Designing a minibinder against a von Hippel-Lindau beta domain-containing protein

The target was the von Hippel-Lindau disease tumour suppressor beta domain-containing protein from Actinoplanes.

Target sequence: MNMLARAATAAVGVIAGTAFGACPASATIEPPRDPVPYLLVGVHRKLCGALSSQQIDQTEILLSVANRSRKPAILYWHNTSGGRESGRLIPANGTANYTTYRGHVWEVASGDGTCLSQYVIADDSTRSHIGLS

Starting binder sequence: SLKTLEELLEEILEELEGITVSEKNAEKILENLDEIDVEGDENLTLEKMVEVFKKYLRFKDEDAYFEFIEYVEDNADEMLEALKENQKKLKQ

Structure prediction before any mutation:
Amino acid sequence: MNMLARAATAAVGVIAGTAFGACPASATIEPPRDPVPYLLVGVHRKLCGALSSQQIDQTEILLSVANRSRKPAILYWHNTSGGRESGRLIPANGTANYTTYRGHVWEVASGDGTCLSQYVIADDSTRSHIGLS
Amino acid sequence: SLKTLEELLEEILEELEGITVSEKNAEKILENLDEIDVEGDENLTLEKMVEVFKKYLRFKDEDAYFEFIEYVEDNADEMLEALKENQKKLKQ
């Protein structure tokens, strides 16, 4: 998608940029993007939904979550009925660790609680990671 | 400071315990990194870089692998910039 053609207000942006000297006219007053996955280990990504945790065995799995994005994310666990529980905020540039189990479902949501992505702990995982940016 | 891809690989091997690589596999890492297309999605680009390292580095155990994952989380921007700079040099 090339949105440069829609920057027909470039003359206004150029005027504003030149009026303020070193201030970049084209920078970055855009809101930060929502956290998206970039590095997944030991999990399967799923579409948002009421997916239920279905514990496969008693193996405790360390799940690490790193939020490299510029926005907070909320991490929820899905109970066995698919409902969200235990929402914990992971701030921008923050990390968190959880103890979980194979077959459990975890959801990453935006700061306002809107589901962004969901993850099932893989049935052969010994340790899992969700990297967001 | 901007690192070359070779310097990045050397840093990984020097700073992280339990990671080794043969000379042949080090060459394959650099060759495969040269092939990564940096266009578009930076997250996909970083994931491709990590898969190259995962394929050719030898990790002593799972702990060594997760130390590498932590290194990636801590150095992701620098890794991406090294790859982007490498791509500029290849196209010149």

All structures and binding outcomes described here were predicted by a model, and none was measured in an experiment.

1. L46V/E73Y appeared highly detrimental to predicted binding. In the starting binder, L46 on helix 3 rested against target Y38, while E73 on helix 4 hydrogen-bonded to target Y38 and H129 and lay against A66. With both changes, the model could not place the binder reliably. Valine has a shorter reach than leucine, and tyrosine replaces a flexible, charged side chain with a bulky ring, so either change could have disturbed the fit around target Y38. The starting design remained the parent sequence, the one on which the next candidate was built.

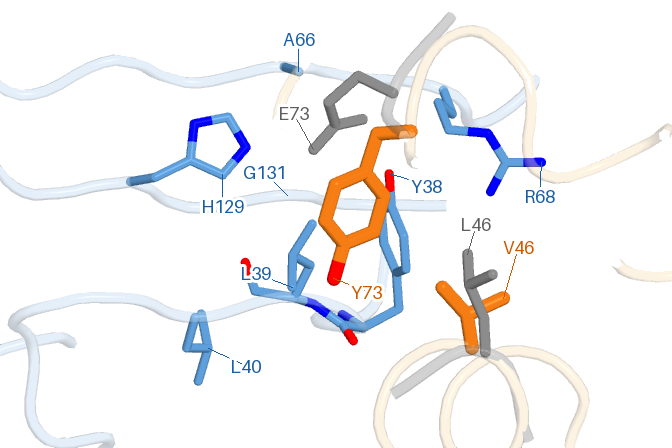
L46V/E73Y laid onto the parent's pose, with old side chains in gray, new ones in orange and target residues, including Y38, A66 and H129, in blue. Here and below, any dashes link polar atoms that lie close in one sampled model; some don't hold up in repeat predictions, and the text doesn't count them.

2. With E70F applied, binding to the target was predicted to be greatly enhanced. Binder E70, on helix 4, had made no lasting contact, whereas the phenylalanine settled against S64 in a target strand. A small residue such as serine leaves room above a strand, and the ring probably covered that surface without the cost of burying a charge. E70F was carried into the parent sequence.

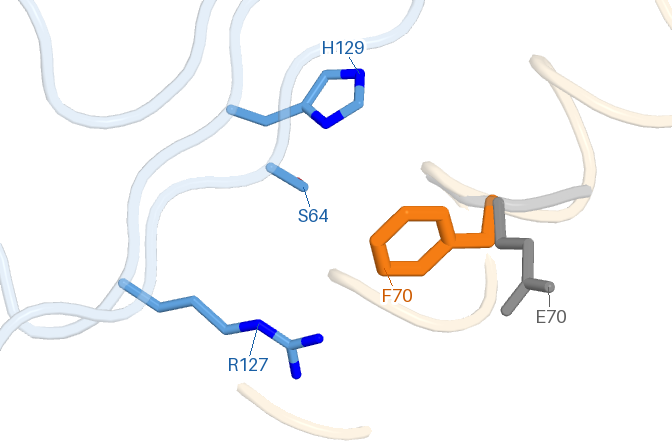
E70F with target S64, R127 and H129.

3. Our model suggested that K54R severely hindered recognition of the target. Neither lysine nor arginine at this helix 3 position held a steady contact with the target, yet the binder's pose shifted. The change kept the positive charge while introducing a broader end group, but the contacts did not explain why that was so costly. The parent sequence kept K54.

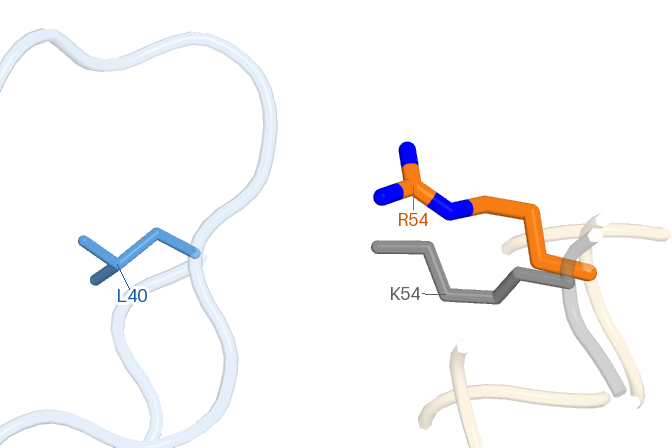
K54R with target L40.

4. I69L appeared very damaging to modelled binding. Binder I69, on helix 4, nestled among the target strand residues L39, V41 and H129, and with leucine there the model found no dependable binding arrangement. The two side chains are equal in size and similarly hydrophobic, but isoleucine branches at the beta carbon and leucine one carbon further out. This patch therefore seemed to select for shape as well as hydrophobicity. The change was dropped.

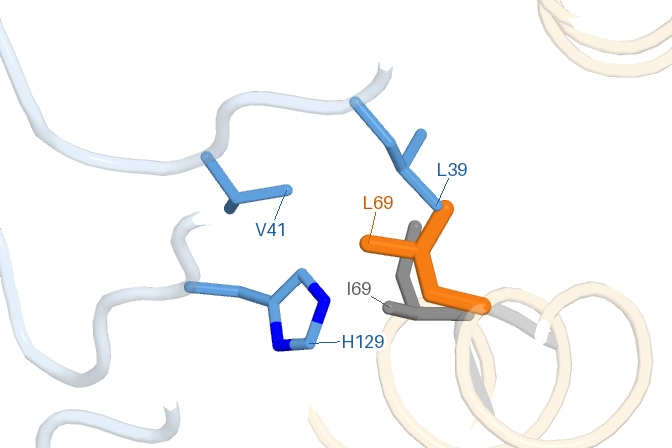
I69L laid onto the parent's pose, with target L39, V41 and H129.

5. With F66E applied, binding was expected to be sharply reduced. The ring of binder F66, on helix 4, had lain against target V41, R127, S128 and H129, and the candidate could not be positioned with any certainty. A glutamate near target R127 might look like an opportunity for a salt bridge. However, the broad ring probably mattered because it covered nonpolar surface, including V41, which a carboxylate does poorly. F66 was retained.

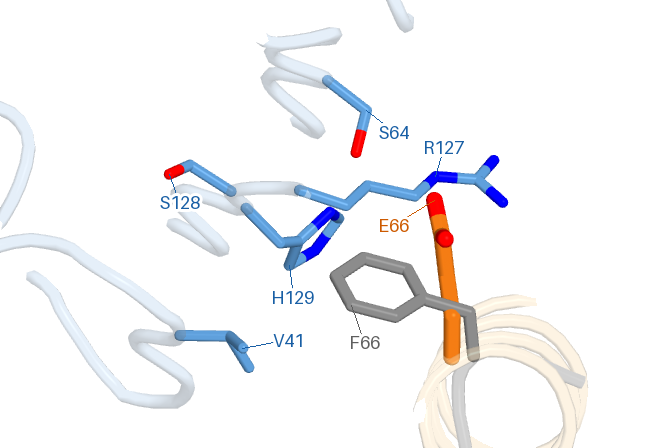
F66E laid onto the parent's pose, with target V41, S64, R127, S128 and H129.

6. The model suggested that E73W/E81L strongly hindered recognition. Both positions lay on helix 4. Binder E81 had no regular partner on the target, but E73 hydrogen-bonded to target Y38 and H129 and also touched L39 and A66. No reliable complex emerged for the candidate. As in candidate 1, an aromatic residue had displaced a carboxylate that accepted hydrogen bonds, making position 73 the likelier cause, although neither candidate changed it alone. Both changes were discarded.

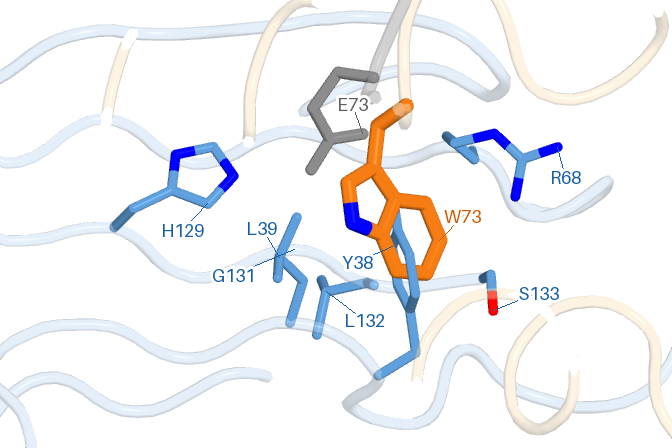
E73W laid onto the parent's pose, with target residues including Y38, L39, R68 and H129.

7. L2F/K89E appeared beneficial to predicted binding. Binder position 2 lay in the N-terminal loop and position 89 near the end of helix 4, and neither engaged the target consistently before or after. The contacts thus offered no explanation, and the gain could not be assigned to either change separately. Both joined E70F in the parent sequence.

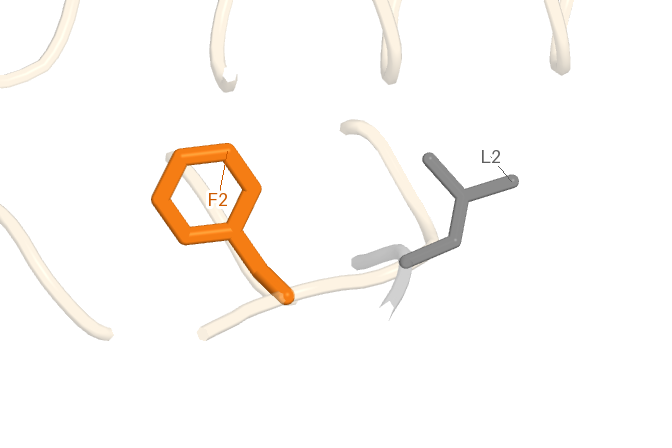
L2F with the old binder laid onto the new pose and no target residue close enough to be drawn.

8. With D41S applied, computed binding to the target was reduced. D41, in a binder loop, had formed a salt bridge with R33 in a target loop, and serine made no stable contact in its place. Serine is polar but shorter and uncharged, so the loss of attraction to the arginine was the simplest explanation. The parent sequence kept D41.

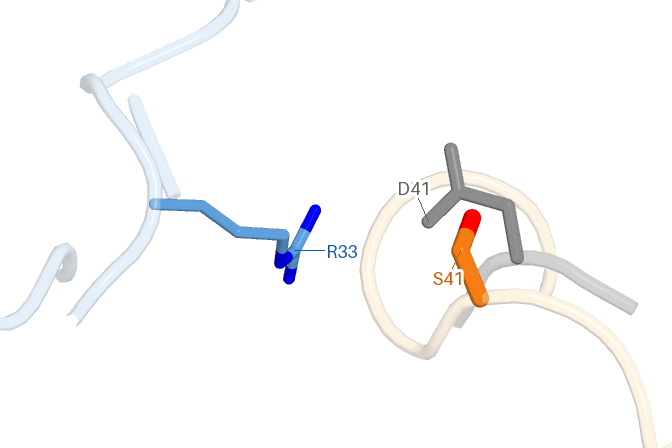
D41S with target R33.

9. Our model suggested that F70E, which reversed the change in candidate 2, greatly hindered recognition. In the parent sequence, F70 lay against target S64 and H129, whereas the restored glutamate held on to neither. Further away, binder D41 lost its salt bridge to target R33, and binder N43 lost both its packing against target S133 and its hydrogen bond to that residue's backbone. The ring may therefore have helped to seat the whole binder, beyond covering its own patch. F70 stayed.

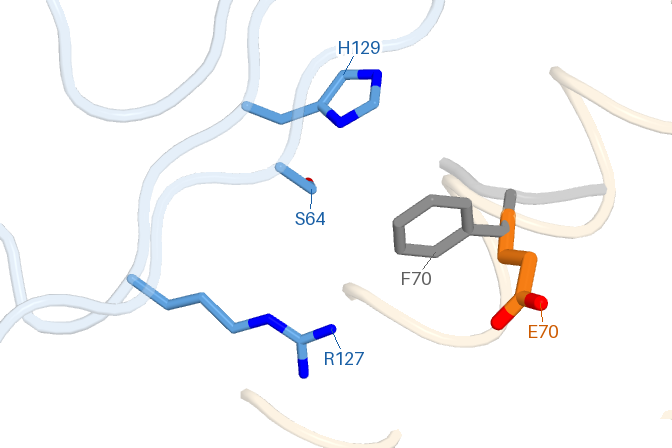
F70E with target S64, R127 and H129.

10. V72I appeared strongly detrimental to binding in the prediction. Valine and isoleucine at this helix 4 position both touched target L39, so locally little seemed different. Elsewhere, the same contacts as in candidate 9 disappeared, from binder D41 to target R33 and from binder N43 to target S133. One reading was that the fit against L39 was already snug, and an extra methyl group nudged the binder enough to disturb distant interactions. The change was not kept.

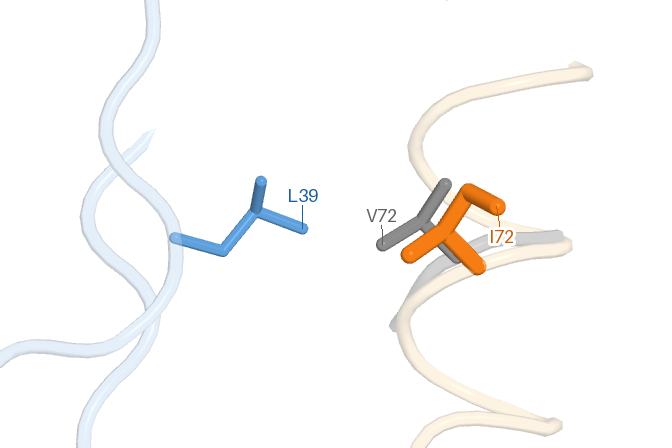
V72I with target L39, the old binder laid onto the new pose.

11. With A76K applied, binding was predicted to be enhanced. Binder A76, on helix 4, had touched only target R68. The lysine lay along target Y38, R68 and S133 and hydrogen-bonded to S133. Binder E62 also gained packing against target T126, and binder E73 a backbone hydrogen bond to target R68. In exchange, binder N43 lost contact with target V36, and binder D77 lost its salt bridge to R68. Lysine offers a long nonpolar stem and a hydrogen-bonding tip, which plausibly suited this mixed surface despite the nearby positive arginine. A76K entered the parent sequence.

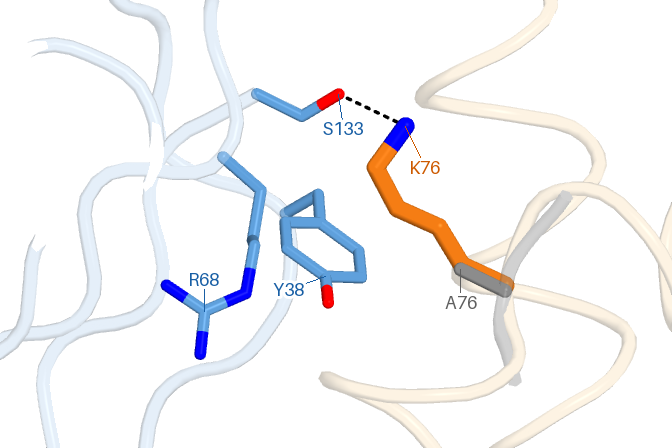
A76K with target Y38, R68 and S133.

12. The model suggested that K54R, now made in the updated parent sequence, again severely hindered recognition. Binder K54 only grazed target L40, and with arginine the model could not settle on a complex. So marginal a contact did not account for the result, but the agreement with candidate 3 showed that the intervening gains had not made arginine tolerable. K54 was retained.

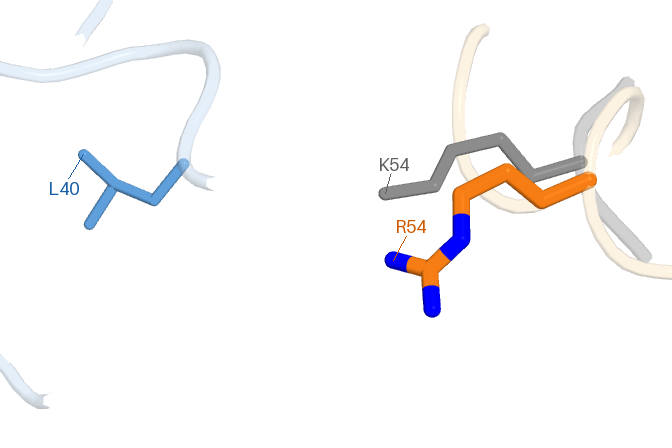
K54R laid onto the parent's pose, with target L40.

13. T20S appeared inconsequential for predicted binding. Neither residue at this binder loop position made a persistent contact with the target. Serine keeps the hydroxyl of threonine and lacks only a methyl group, a small difference that presumably mattered little away from the interface. With no clear gain, the parent sequence was left as it was.

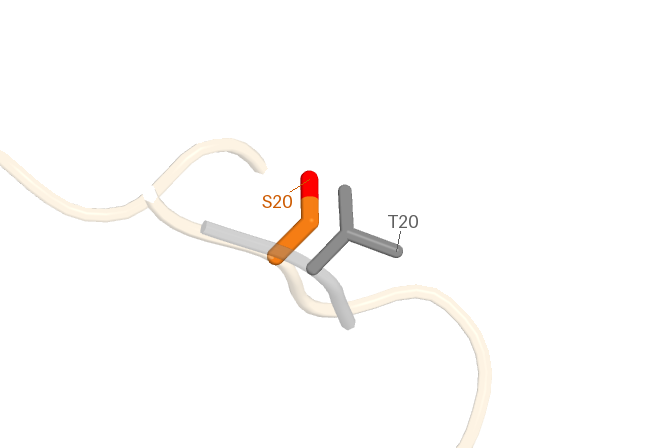
T20S, with no target residue close enough to be drawn.

14. With G40K/N43P applied, modelled binding was reduced. Binder loop position 40 had no steady partner as either glycine or lysine. Binder N43, on helix 3, had rested against target Y38 and S133 and hydrogen-bonded to S133, including its backbone, whereas proline touched only target V36. The binder also lost the D41 salt bridge to target R33, the E62 packing against target T126 and the K76 hydrogen bond to target S133. Proline lacks the amide side chain of asparagine, making it the likelier cause, though this candidate alone could not separate the two changes. Neither was kept.

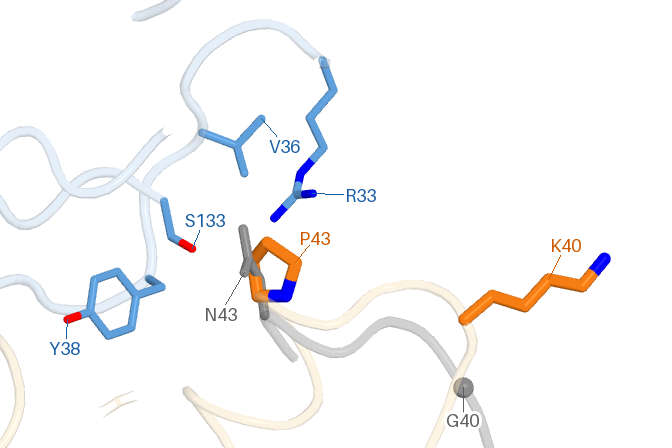
G40K/N43P with target R33, V36, Y38 and S133.

15. Our model suggested that E47Q/K54R, both on helix 3, greatly hindered recognition. Binder E47 had only brushed target Y38, and glutamine packed against it more fully, while R54 gave up the faint contact of K54 with target L40. The binder's D41 salt bridge to target R33 and E62 packing against target T126 were also lost. K54R had twice been harmful alone and probably dominated here, leaving the effect of E47Q unknown. The parent sequence was unchanged.

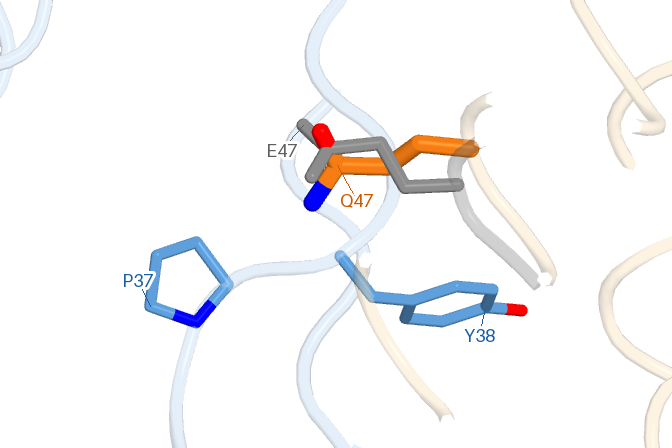
E47Q with target P37 and Y38.

16. N43P alone appeared highly detrimental to predicted binding. The proline lay against target V36 and Y38 but made none of the asparagine's hydrogen bonds to target S133. Nonpolar contact seemed a poor substitute for those bonds, and the rigid backbone of proline may have added to the cost. The loss was larger than in candidate 14, hinting that G40K had offset part of it there, although K40 made no steady contact that would explain this. N43 was retained.

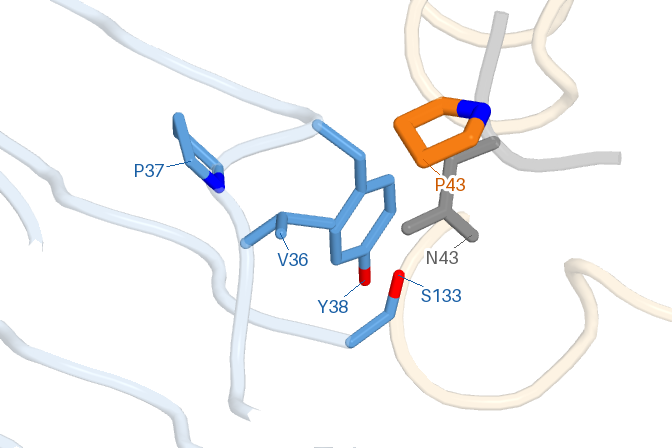
N43P with target V36, P37, Y38 and S133.

The best design overall was candidate 11, which carried L2F/E70F/A76K/K89E. It was predicted to bind far better than the starting design, and its interface was modelled with confidence.

Final binder sequence: SFKTLEELLEEILEELEGITVSEKNAEKILENLDEIDVEGDENLTLEKMVEVFKKYLRFKDEDAYFEFIFYVEDNKDEMLEALKENQKELKQ

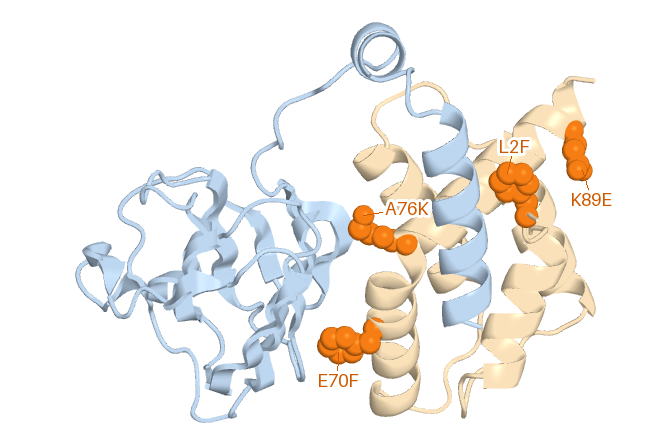
The whole final complex, with the target in pale blue, the binder in pale orange and the side chains that differ from the start as orange spheres.

Against this target, the predictions favored a closely fitted hydrophobic face on binder helix 4, laid across target L39, V41, S64 and H129. That meant phenylalanine rather than glutamate at binder positions 66 and 70, isoleucine at 69 and the smaller valine at 72. Binder Y65 and, on helix 3, L46 extended the packing to target V41 and Y38 respectively, though Y65 was never varied and L46 never alone.

Around that core, the predictions favored polar side chains matched to specific partners: an acid at binder position 41 for target R33, asparagine at 43 and lysine at 76 for target Y38 and S133, and probably glutamate at 73 for target Y38 and H129. Binder E62 hydrogen-bonded to target T126 and binder D74 formed a salt bridge with target R68, but neither was tested. The pair F2 and E89 was also favored, for reasons the contacts did not reveal.

The predictions argued against acids in place of the core rings, proline at binder position 43, serine at 41 and, less certainly, aromatic residues at 73. They also warned against assuming that a conservative change was safe, since I69L, V72I and K54R each caused a large loss in computed binding.